The target was a MarR family transcriptional regulator from Actinomycetes, or possibly one domain of it. The binder was an antibody Fv.

Target sequence: MDTDERRLTTKEAAAAAGMTPGGWRSMVSRGSGPLPDGRYDERTPWWYESTVQRFKASRRSRGRPRKAE

Starting design: VH: QVQLVQSGAEVKKPGSSVKVSCKASGGSFSSSHISWVRQAPGQGLEWMGRIDPNYGIANYAQKFQGRVTITADKSTSTAYMELSSLRSEDTAVYYCARLEFDSSSSNYYIAYWGQGTLVTVSS VL: DIQMTQSPSSVSASVGDRVTITCRASQGISNFLAWYQQTPGKAPKLLIYAASSLQSGVPSRFSGSGSGTDFTLTISSLQPEDFATYYCQQSFNAPFTFGPGTKVDIK

In silico complex, binder last:
Amino acid sequence: MDTDERRLTTKEAAAAAGMTPGGWRSMVSRGSGPLPDGRYDERTPWWYESTVQRFKASRRSRGRPRKAE
Amino acid sequence: QVQLVQSGAEVKKPGSSVKVSCKASGGSFSSSHISWVRQAPGQGLEWMGRIDPNYGIANYAQKFQGRVTITADKSTSTAYMELSSLRSEDTAVYYCARLEFDSSSSNYYIAYWGQGTLVTVSS
Amino acid sequence: DIQMTQSPSSVSASVGDRVTITCRASQGISNFLAWYQQTPGKAPKLLIYAASSLQSGVPSRFSGSGSGTDFTLTISSLQPEDFATYYCQQSFNAPFTFGPGTKVDIK
């Protein structure tokens, strides 16, 4: 059964996380941050809204910025 | 080298819960997702959900939403899957698996699988 | 959810035969498809990712092709150790569903 949770584009995900679209895109292209939950096409990922909200909450609880590992 | 070692087989009664552990060694635990996949006897593979251990972010297939909880403990490099309100249809081998992201192809794939944990639900 | 189908559900073949297995997605998934091999009693093993990329350590007799909705796994010359069930999996949209599997039996 398909989920009906809202799906966020790069622009929407970035805004929800308090980041620029470029910053969000760069983070994802490095294999960092939350991995996409799906795609609209080969180059257009999306994330569940809950994924982005949990990412934002995790960053605040852990402080900023997280070093690469 | 990456290894995923799961907890042992369990026999459960209907209505109870089971929690399967998956200990990772080799490679970075927090740099990859852990997926859970089950396989009922004589049946195919069924994707249940995944967790990003670095952020504690879990997502579930709709079929399991409300019954499954996937967690991770970075300090022990261990992921857990808990399934509640067990029914006989939940009898299966449960696999944890390391979901890899290949940035050059933007693809996910499961390169490393645990040995599987048989959960038998019977009255 | 994206539904994955596989054909045939089973096949019997002789050592040395070319075996072709197909996988079809209910919507376009570009090349976001992986193939797994599972022998009885064991965990699945990755063969192919990104539709056509051969995983390290997998024999070159295995190849994958396709994009969009139709995908093919080919075993160019079947060996006795290839007796197994083969699954495709899409990684385009969560939940990342598997096909129902194709069982390959050696005659």
């Amino acid at each position: 059964m398909d989920t009906d949770e809202r799906r966020l584009t790069t622009k929407e995900a970035a805004a929800a996380a308090g980041m620029t679209p470029g910053g969000w895109r760069s983070m994802v292209s490095r294999g960092s941050g939350p991995l996409p939950d799906g795609r609209y096409d080969e180059r257009t990922p999306w994330w569940y809204e809950s994924t982005v909200q949990r990412f934002k909450a995790s960053r605040r609880s852990r402080g900023r910025p997280r070093k690469a590992e | 080298q990456v290894q995923l070692v799961q907890s042992g087989a369990e026999v459960k009664k209907p209505g109870s819960s089971v929690k399967v552990s998956c200990k990772a060694s080799g490679g970075s635990f927090s740099s990859s997702h852990i997926s859970w996949v089950r396989q009922a006897p004589g049946q195919g593979l069924e994707w249940m959900g995944r967790i990003d251990p670095n952020y504690g972010i879990a997502n579930y297939a709709q079929k399991f939403q409300g019954r499954v909880t996937i967690t991770a403990d970075k300090s022990t490099s261990t992921a857990y899957m808990e399934l509640s309100s067990l029914r006989s249809e939940d009898t299966a081998v449960y696999y944890c698996a390391r979901l890899e992201f290949d940035s050059s192809s933007s693809n996910y794939y499961i390169a490393y699988w645990g040995q599987g944990t048989l959960v038998t639900v019977s009255s | 959810d994206i539904q994955m189908t596989q054909s045939p559900s089973s096949v019997s073949a002789s050592v040395g035969d070319r075996v072709t297995i197909t996988c079809r997605a209910s919507q376009g998934i570009s090349n976001f498809l992986a193939w797994y091999q599972q022998t009885p009693g064991k965990a699945p093993k990755l063969l192919i990712y990104a539709a056509s990329s051969l995983q390290s350590g997998v024999p070159s007799r295995f190849s994958g092709s396709g994009s969009g909705t139709d995908f093919t796994l080919t075993i160019s010359s079947l060996q006795p150790e290839d007796f197994a069930t083969y699954y495709c999996q899409q990684s385009f949209n969560a939940p990342f569903t598997f096909g129902p599997g194709t069982k390959v039996d050696i005659k």

Binder residues carry VH or VL and are numbered sequentially along each chain; unprefixed residues belong to the target. The site ran from a loop (G31 to P36) through a strand (D37 to D41) to a helix bearing R54, F55 and S58. VH initially covered the loop and helix, while VL CDR-L3 lay along the strand.

All structures and binding effects here were computed estimates, awaiting experimental confirmation. Each step was compared with the template, the best design up to that point.

## Step 1

Here is what VH S103D with VL S30R did to predicted affinity: it lowered it sharply. The serines had only grazed S29 and E42, respectively. Arginine might have complemented E42, but the variant had no reliable pose, so the loss could not be traced to either new charge.

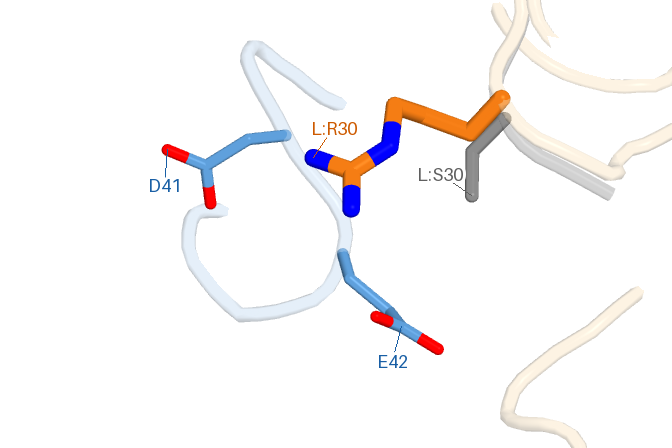
VL S30R beside target D41 and E42, with the old side chain gray, the new one orange and target residues blue. Throughout, dashed lines are the polar contacts of just the one model drawn; a bond that most other predictions lack is treated as absent in the text.

## Step 2

Taken together, VH A58T and VH D102G appeared binding-neutral in the model. VH A58 had hydrogen-bonded to R54 through its backbone, and threonine also bonded to R54. VH position 102 made no lasting contact either way. Neither mutation was kept.

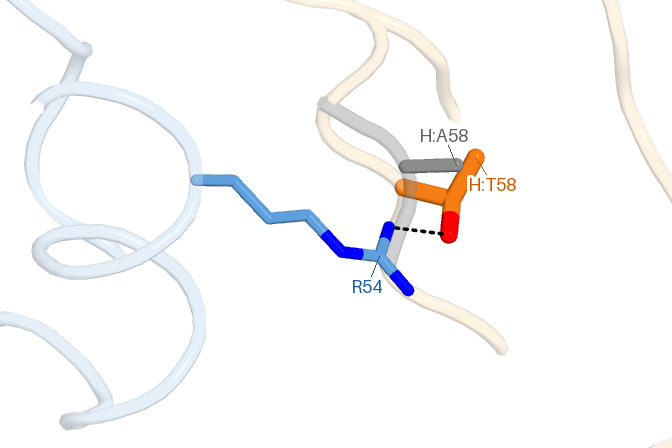
VH A58T near target R54.

## Step 3

Applied to this binder, VL N93L was predicted to be highly detrimental. The asparagine had hydrogen-bonded to the R39 backbone and to W46, against which it also packed. Leucine's side chain cannot form such bonds, a likely reason that no credible pose emerged.

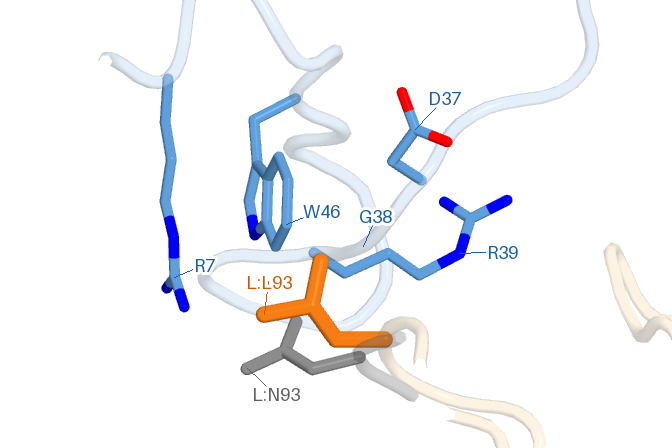
VL N93L, laid onto the earlier design's pose, with target R7, D37, G38, R39 and W46.

## Step 4

With VH I57L and VL F92Y, the predicted hold on the target loosened. VH I57 had packed against T51, R54 and F55. VL F92 had paired backbones with R39 and rested on R39, Y40 and D41. Both mutations were conservative, but the pose was too uncertain to show which mattered.

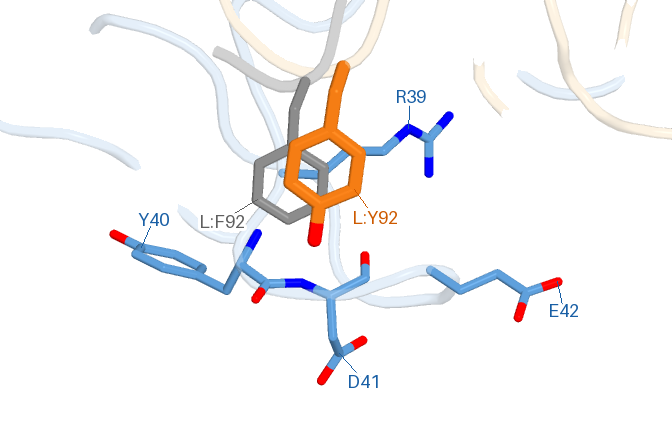
VL F92Y beside target R39 to E42.

## Step 5

After VH Y108S and VL F32M, the complex was expected to form about as readily. Serine retained contact with L35 but gave up the tyrosine's packing and backbone hydrogen bond at P36. Methionine kept R39 and lost E42. New packing of VH R50 on L35 and VH F101 on S29 may have compensated. The template stayed unchanged.

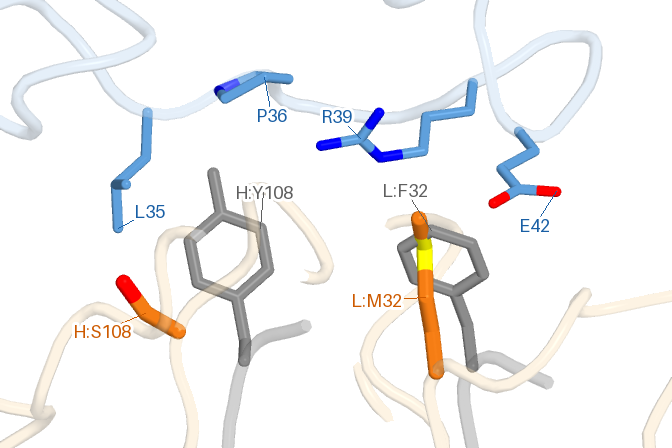
VL F32M and VH Y108S with target L35, P36, R39 and E42.

## Step 6

By prediction, VH N54L with VL F92Y compromised binding. VH N54 had bonded to R62 through its backbone, which leucine could in principle also do. With no dependable pose, the cause remained open, although this loss shared VL F92Y with step 4.

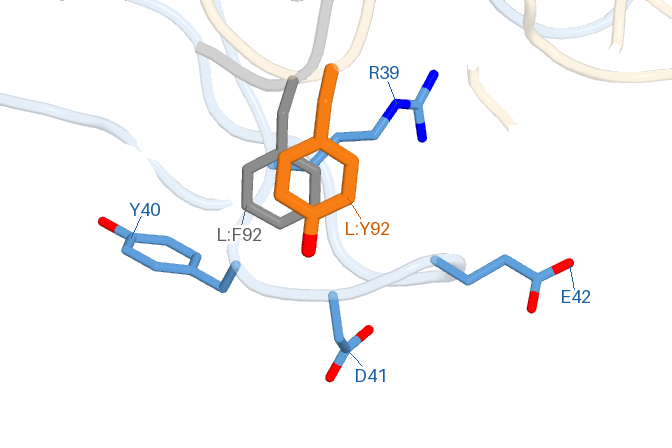
VL F92Y alongside target R39, Y40, D41 and E42.

## Step 7

VH N59S with VL N93L lowered computed affinity steeply. VH N59 had only brushed D37, Y48 and T51, and the variant could not be placed reliably. VL N93L alone had done similar damage, so the loss of its amide was probably explanation enough.

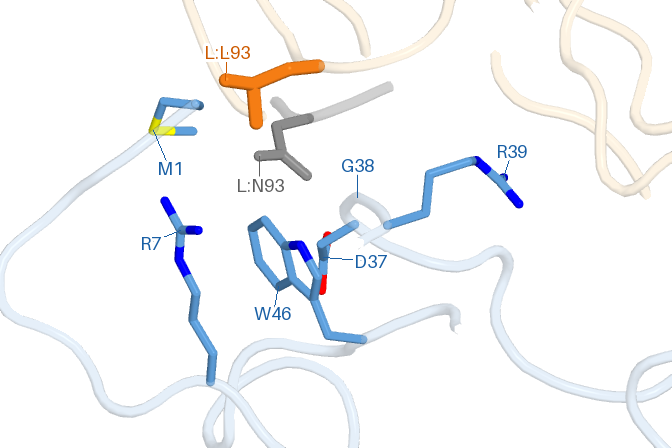
VL N93L near target D37, G38, R39 and W46.

## Step 8

Taken as a pair, VH Y108M and VL F92S appeared to disfavor modelled binding strongly. They removed one ring from L35 and P36 and another from R39 to D41, leaving no trustworthy pose. Since step 5 had tolerated losing the VH ring, the VL ring was the likelier need.

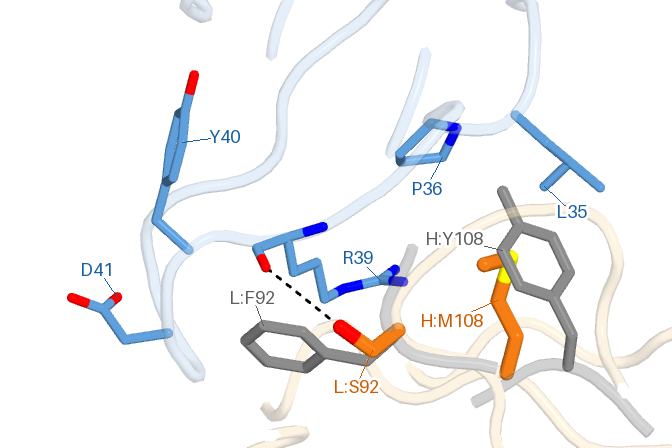
VL F92S and VH Y108M with target L35, P36 and R39 to D41.

## Step 9

Applied together, VH H33V and VL A94I were predicted to benefit binding. Valine packed on L35 as histidine had, offering a wholly nonpolar partner. Isoleucine preserved the backbone bond to D37 and added packing on D37 and Y48, although VH I57 lost T51. Better nonpolar fit plausibly explained the gain, but neither mutation was isolated. Both entered the template.

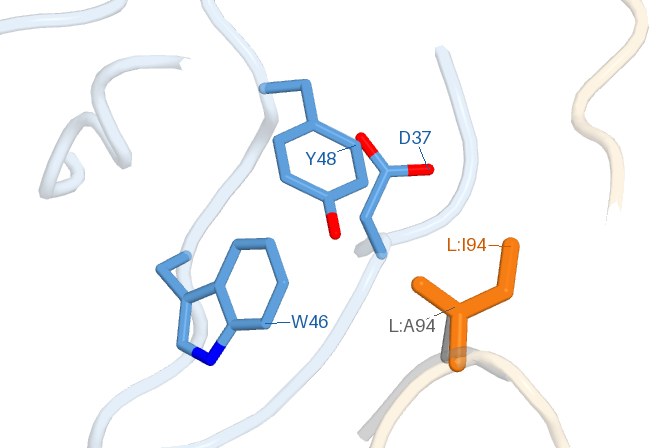
VL A94I among target D37, W46 and Y48.

## Step 10

With VH A58T and VL F92Y, the modelled grip tightened. Tyrosine kept the backbone pairing with R39 and the packing on R39 and D41, and added hydrogen bonds to the Y40 and D41 backbone. Threonine scarcely reached R54, but VH G56 now bonded to it. VH I57 traded F55 for T51, while bonds from VH N59 to T51 and VL N93 to W46 disappeared.

Both mutations were carried forward. Given steps 4 and 6, any benefit from the tyrosine's hydroxyl seemed to depend on the surrounding sequence.

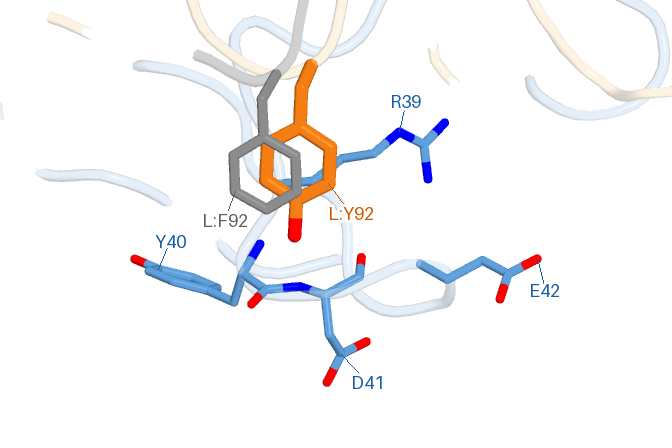
VL F92Y against target R39 to E42.

## Step 11

Once VH V33H and VL I94A were introduced, the complex was expected to form far less readily. These reversions of step 9 kept the L35 packing and D37 backbone bond. Elsewhere, VH N54 lost R62 and VL S30 lost E42, while VH Q62 and VH Q65 reached T3 and M1. The binder may have shifted, though local contacts did not explain so large a drop.

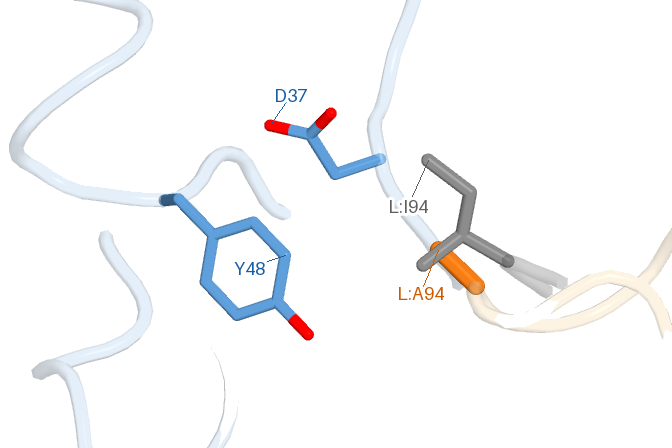
VL I94A near target D37 and Y48.

## Step 12

In the calculations, VL I94F with VL F96N appeared to compromise binding severely. The new phenylalanine packed on D37 but lost the backbone bond, and VL Y92 lost its backbone pairing with R39. Asparagine gave up faint contacts with P36 and D37. Despite a new bond from VH N54 to S58, the pair seemed to have pulled CDR-L3 off its backbone anchors.

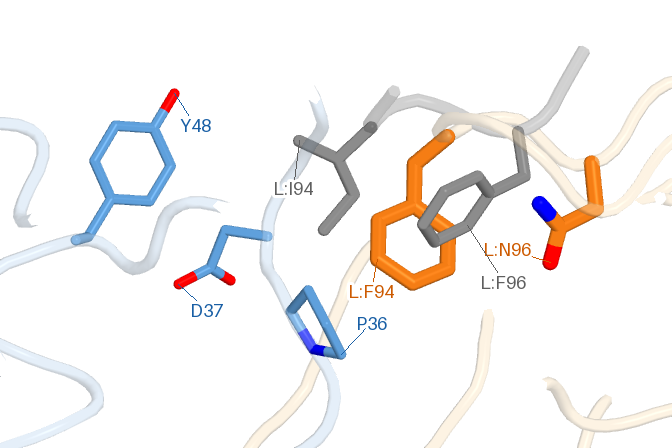
VL I94F and VL F96N with target P36, D37 and Y48.

## Step 13

Here is what VH R50M with VH Y55L did to predicted affinity: it cut it heavily. Methionine still packed on L35 but could not replace the salt bridge to D37. Leucine retained P34 and F55, losing G33, S58 and the hydrogen bond to the S32 backbone. Either loss could have mattered, and new packing of VL F96 on L35 did not make up for them.

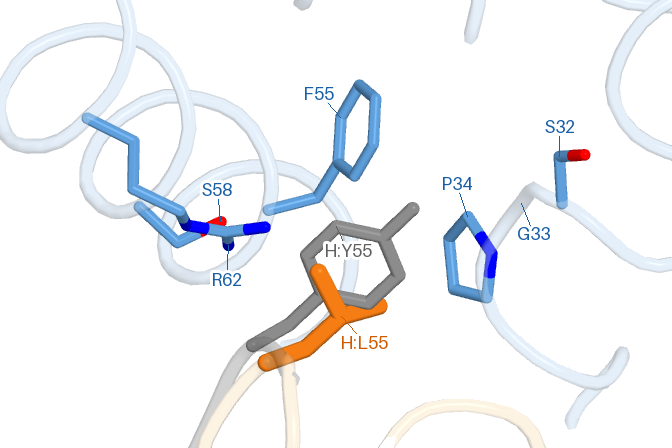
VH Y55L with target S32, G33, P34, F55 and S58.

## Step 14

Taken together, VH Y108S and VL F32H appeared to disfavor computed binding. Serine hardly reached L35, while histidine packed on R39 as phenylalanine had. VH V33 and VH R50 also left L35, and VH F101 moved there from S29. VL S30 gained a bond to E42 and VL N93 packed on W46, but the weakened coverage of L35 may have counted for more.

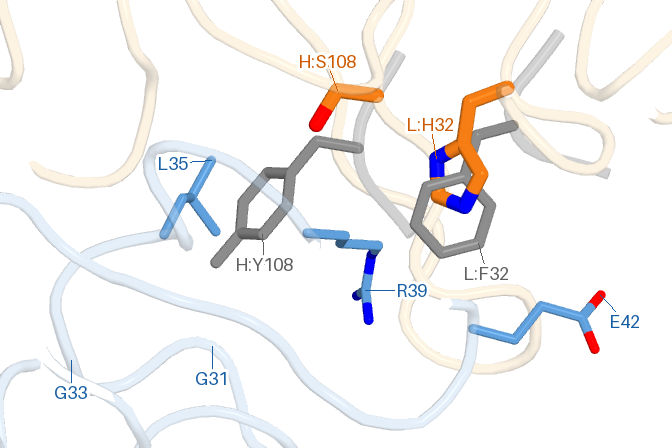
VL F32H and VH Y108S with target L35, R39 and E42.

## Step 15

Applied to the template, VH L99I with VL N93K was predicted to be very harmful. VH L99 had only skimmed L35, whereas VL N93 had packed on G38 and bonded to the R39 backbone. No pose was convincing. As with leucine, losing the compact amide was a plausible cause, though it was not isolated here.

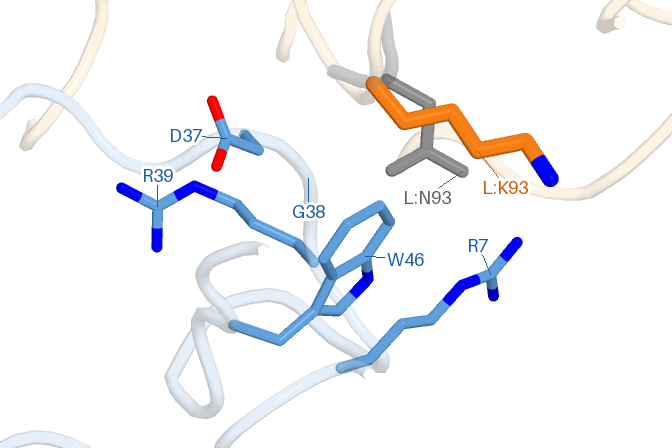
VL N93K near target D37, G38, R39 and W46.

## Step 16

With VH Y55L and VH I57N, the predicted hold loosened greatly. The pair removed the ring bridging the loop and helix and put a polar group where isoleucine had packed on T51 and R54. The pose was unresolved, but a second large loss involving VH Y55L suggested that the tyrosine mattered.

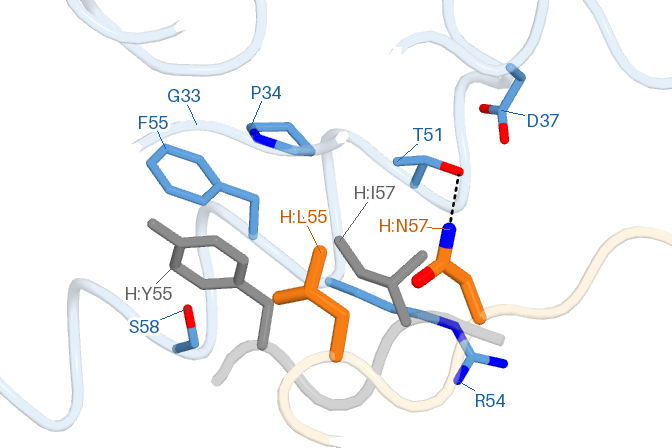
VH Y55L and VH I57N with target G33, P34, T51, R54, F55 and S58.

## Step 17

After VH Y108S alone, the complex was expected to form more readily, and the mutation was kept. Serine barely met L35, where tyrosine had packed, and VL F32 gained packing on E42. Removing bulk may have let neighbors settle, though the contacts explained little. The comparison pointed to VL F32H as the liability in step 14.

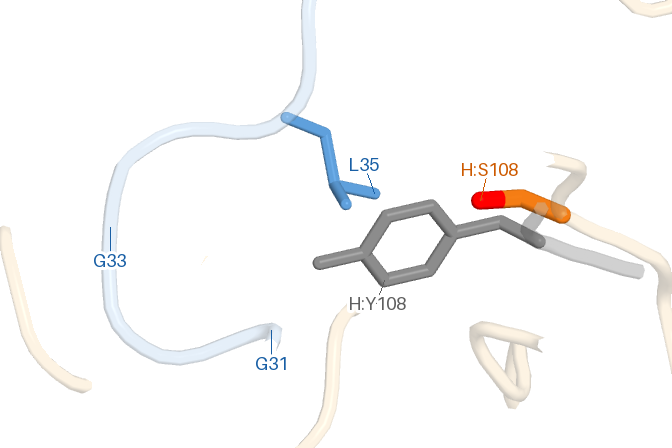
VH Y108S near target G31, G33 and L35.

## What the predictions favor

The best design came from step 17 and carried VH H33V, A58T and Y108S with VL F92Y and A94I. Its predicted binding was far better than the start's, with moderate confidence in the interface.

Final design: VH: QVQLVQSGAEVKKPGSSVKVSCKASGGSFSSSVISWVRQAPGQGLEWMGRIDPNYGITNYAQKFQGRVTITADKSTSTAYMELSSLRSEDTAVYYCARLEFDSSSSNSYIAYWGQGTLVTVSS VL: DIQMTQSPSSVSASVGDRVTITCRASQGISNFLAWYQQTPGKAPKLLIYAASSLQSGVPSRFSGSGSGTDFTLTISSLQPEDFATYYCQQSYNIPFTFGPGTKVDIK

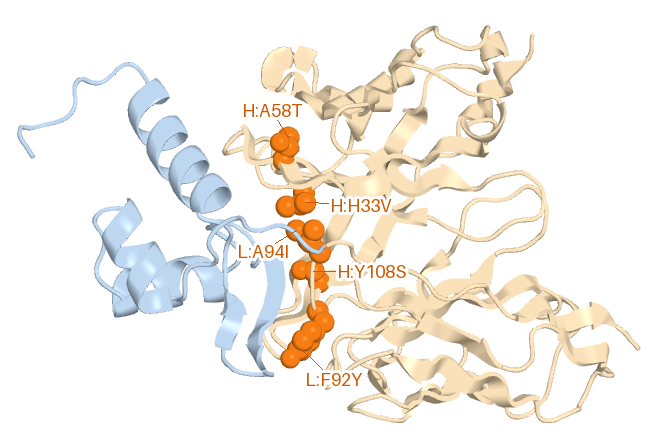
The final complex, with the target pale blue, the binder pale orange and side chains that differ from the start as orange spheres.

Along the target's strand, the predictions favored backbone bonds to D37 and R39, supported by tyrosine at VL 92, a small amide at VL 93 and a branched aliphatic residue at VL 94. Phenylalanine suited VL 32, against R39 and E42, and arginine at VH 50 supplied a positive partner for D37.

Around L35, they favored nonpolar packing from VH V33 and VH F101, with a small serine at VH 108. Toward the helix, VH Y55 spanned the loop and F55, VH I57 packed on P34 and T51, and VH N54 and VH T58 bonded to R62 and R54.

The clearest mutation to avoid was VL N93L. Lysine there, histidine at VL 32, serine at VL 92, alanine or phenylalanine at VL 94, and loss of VH R50 or VH Y55 also accompanied weaker predicted binding, although each was tested only in a pair.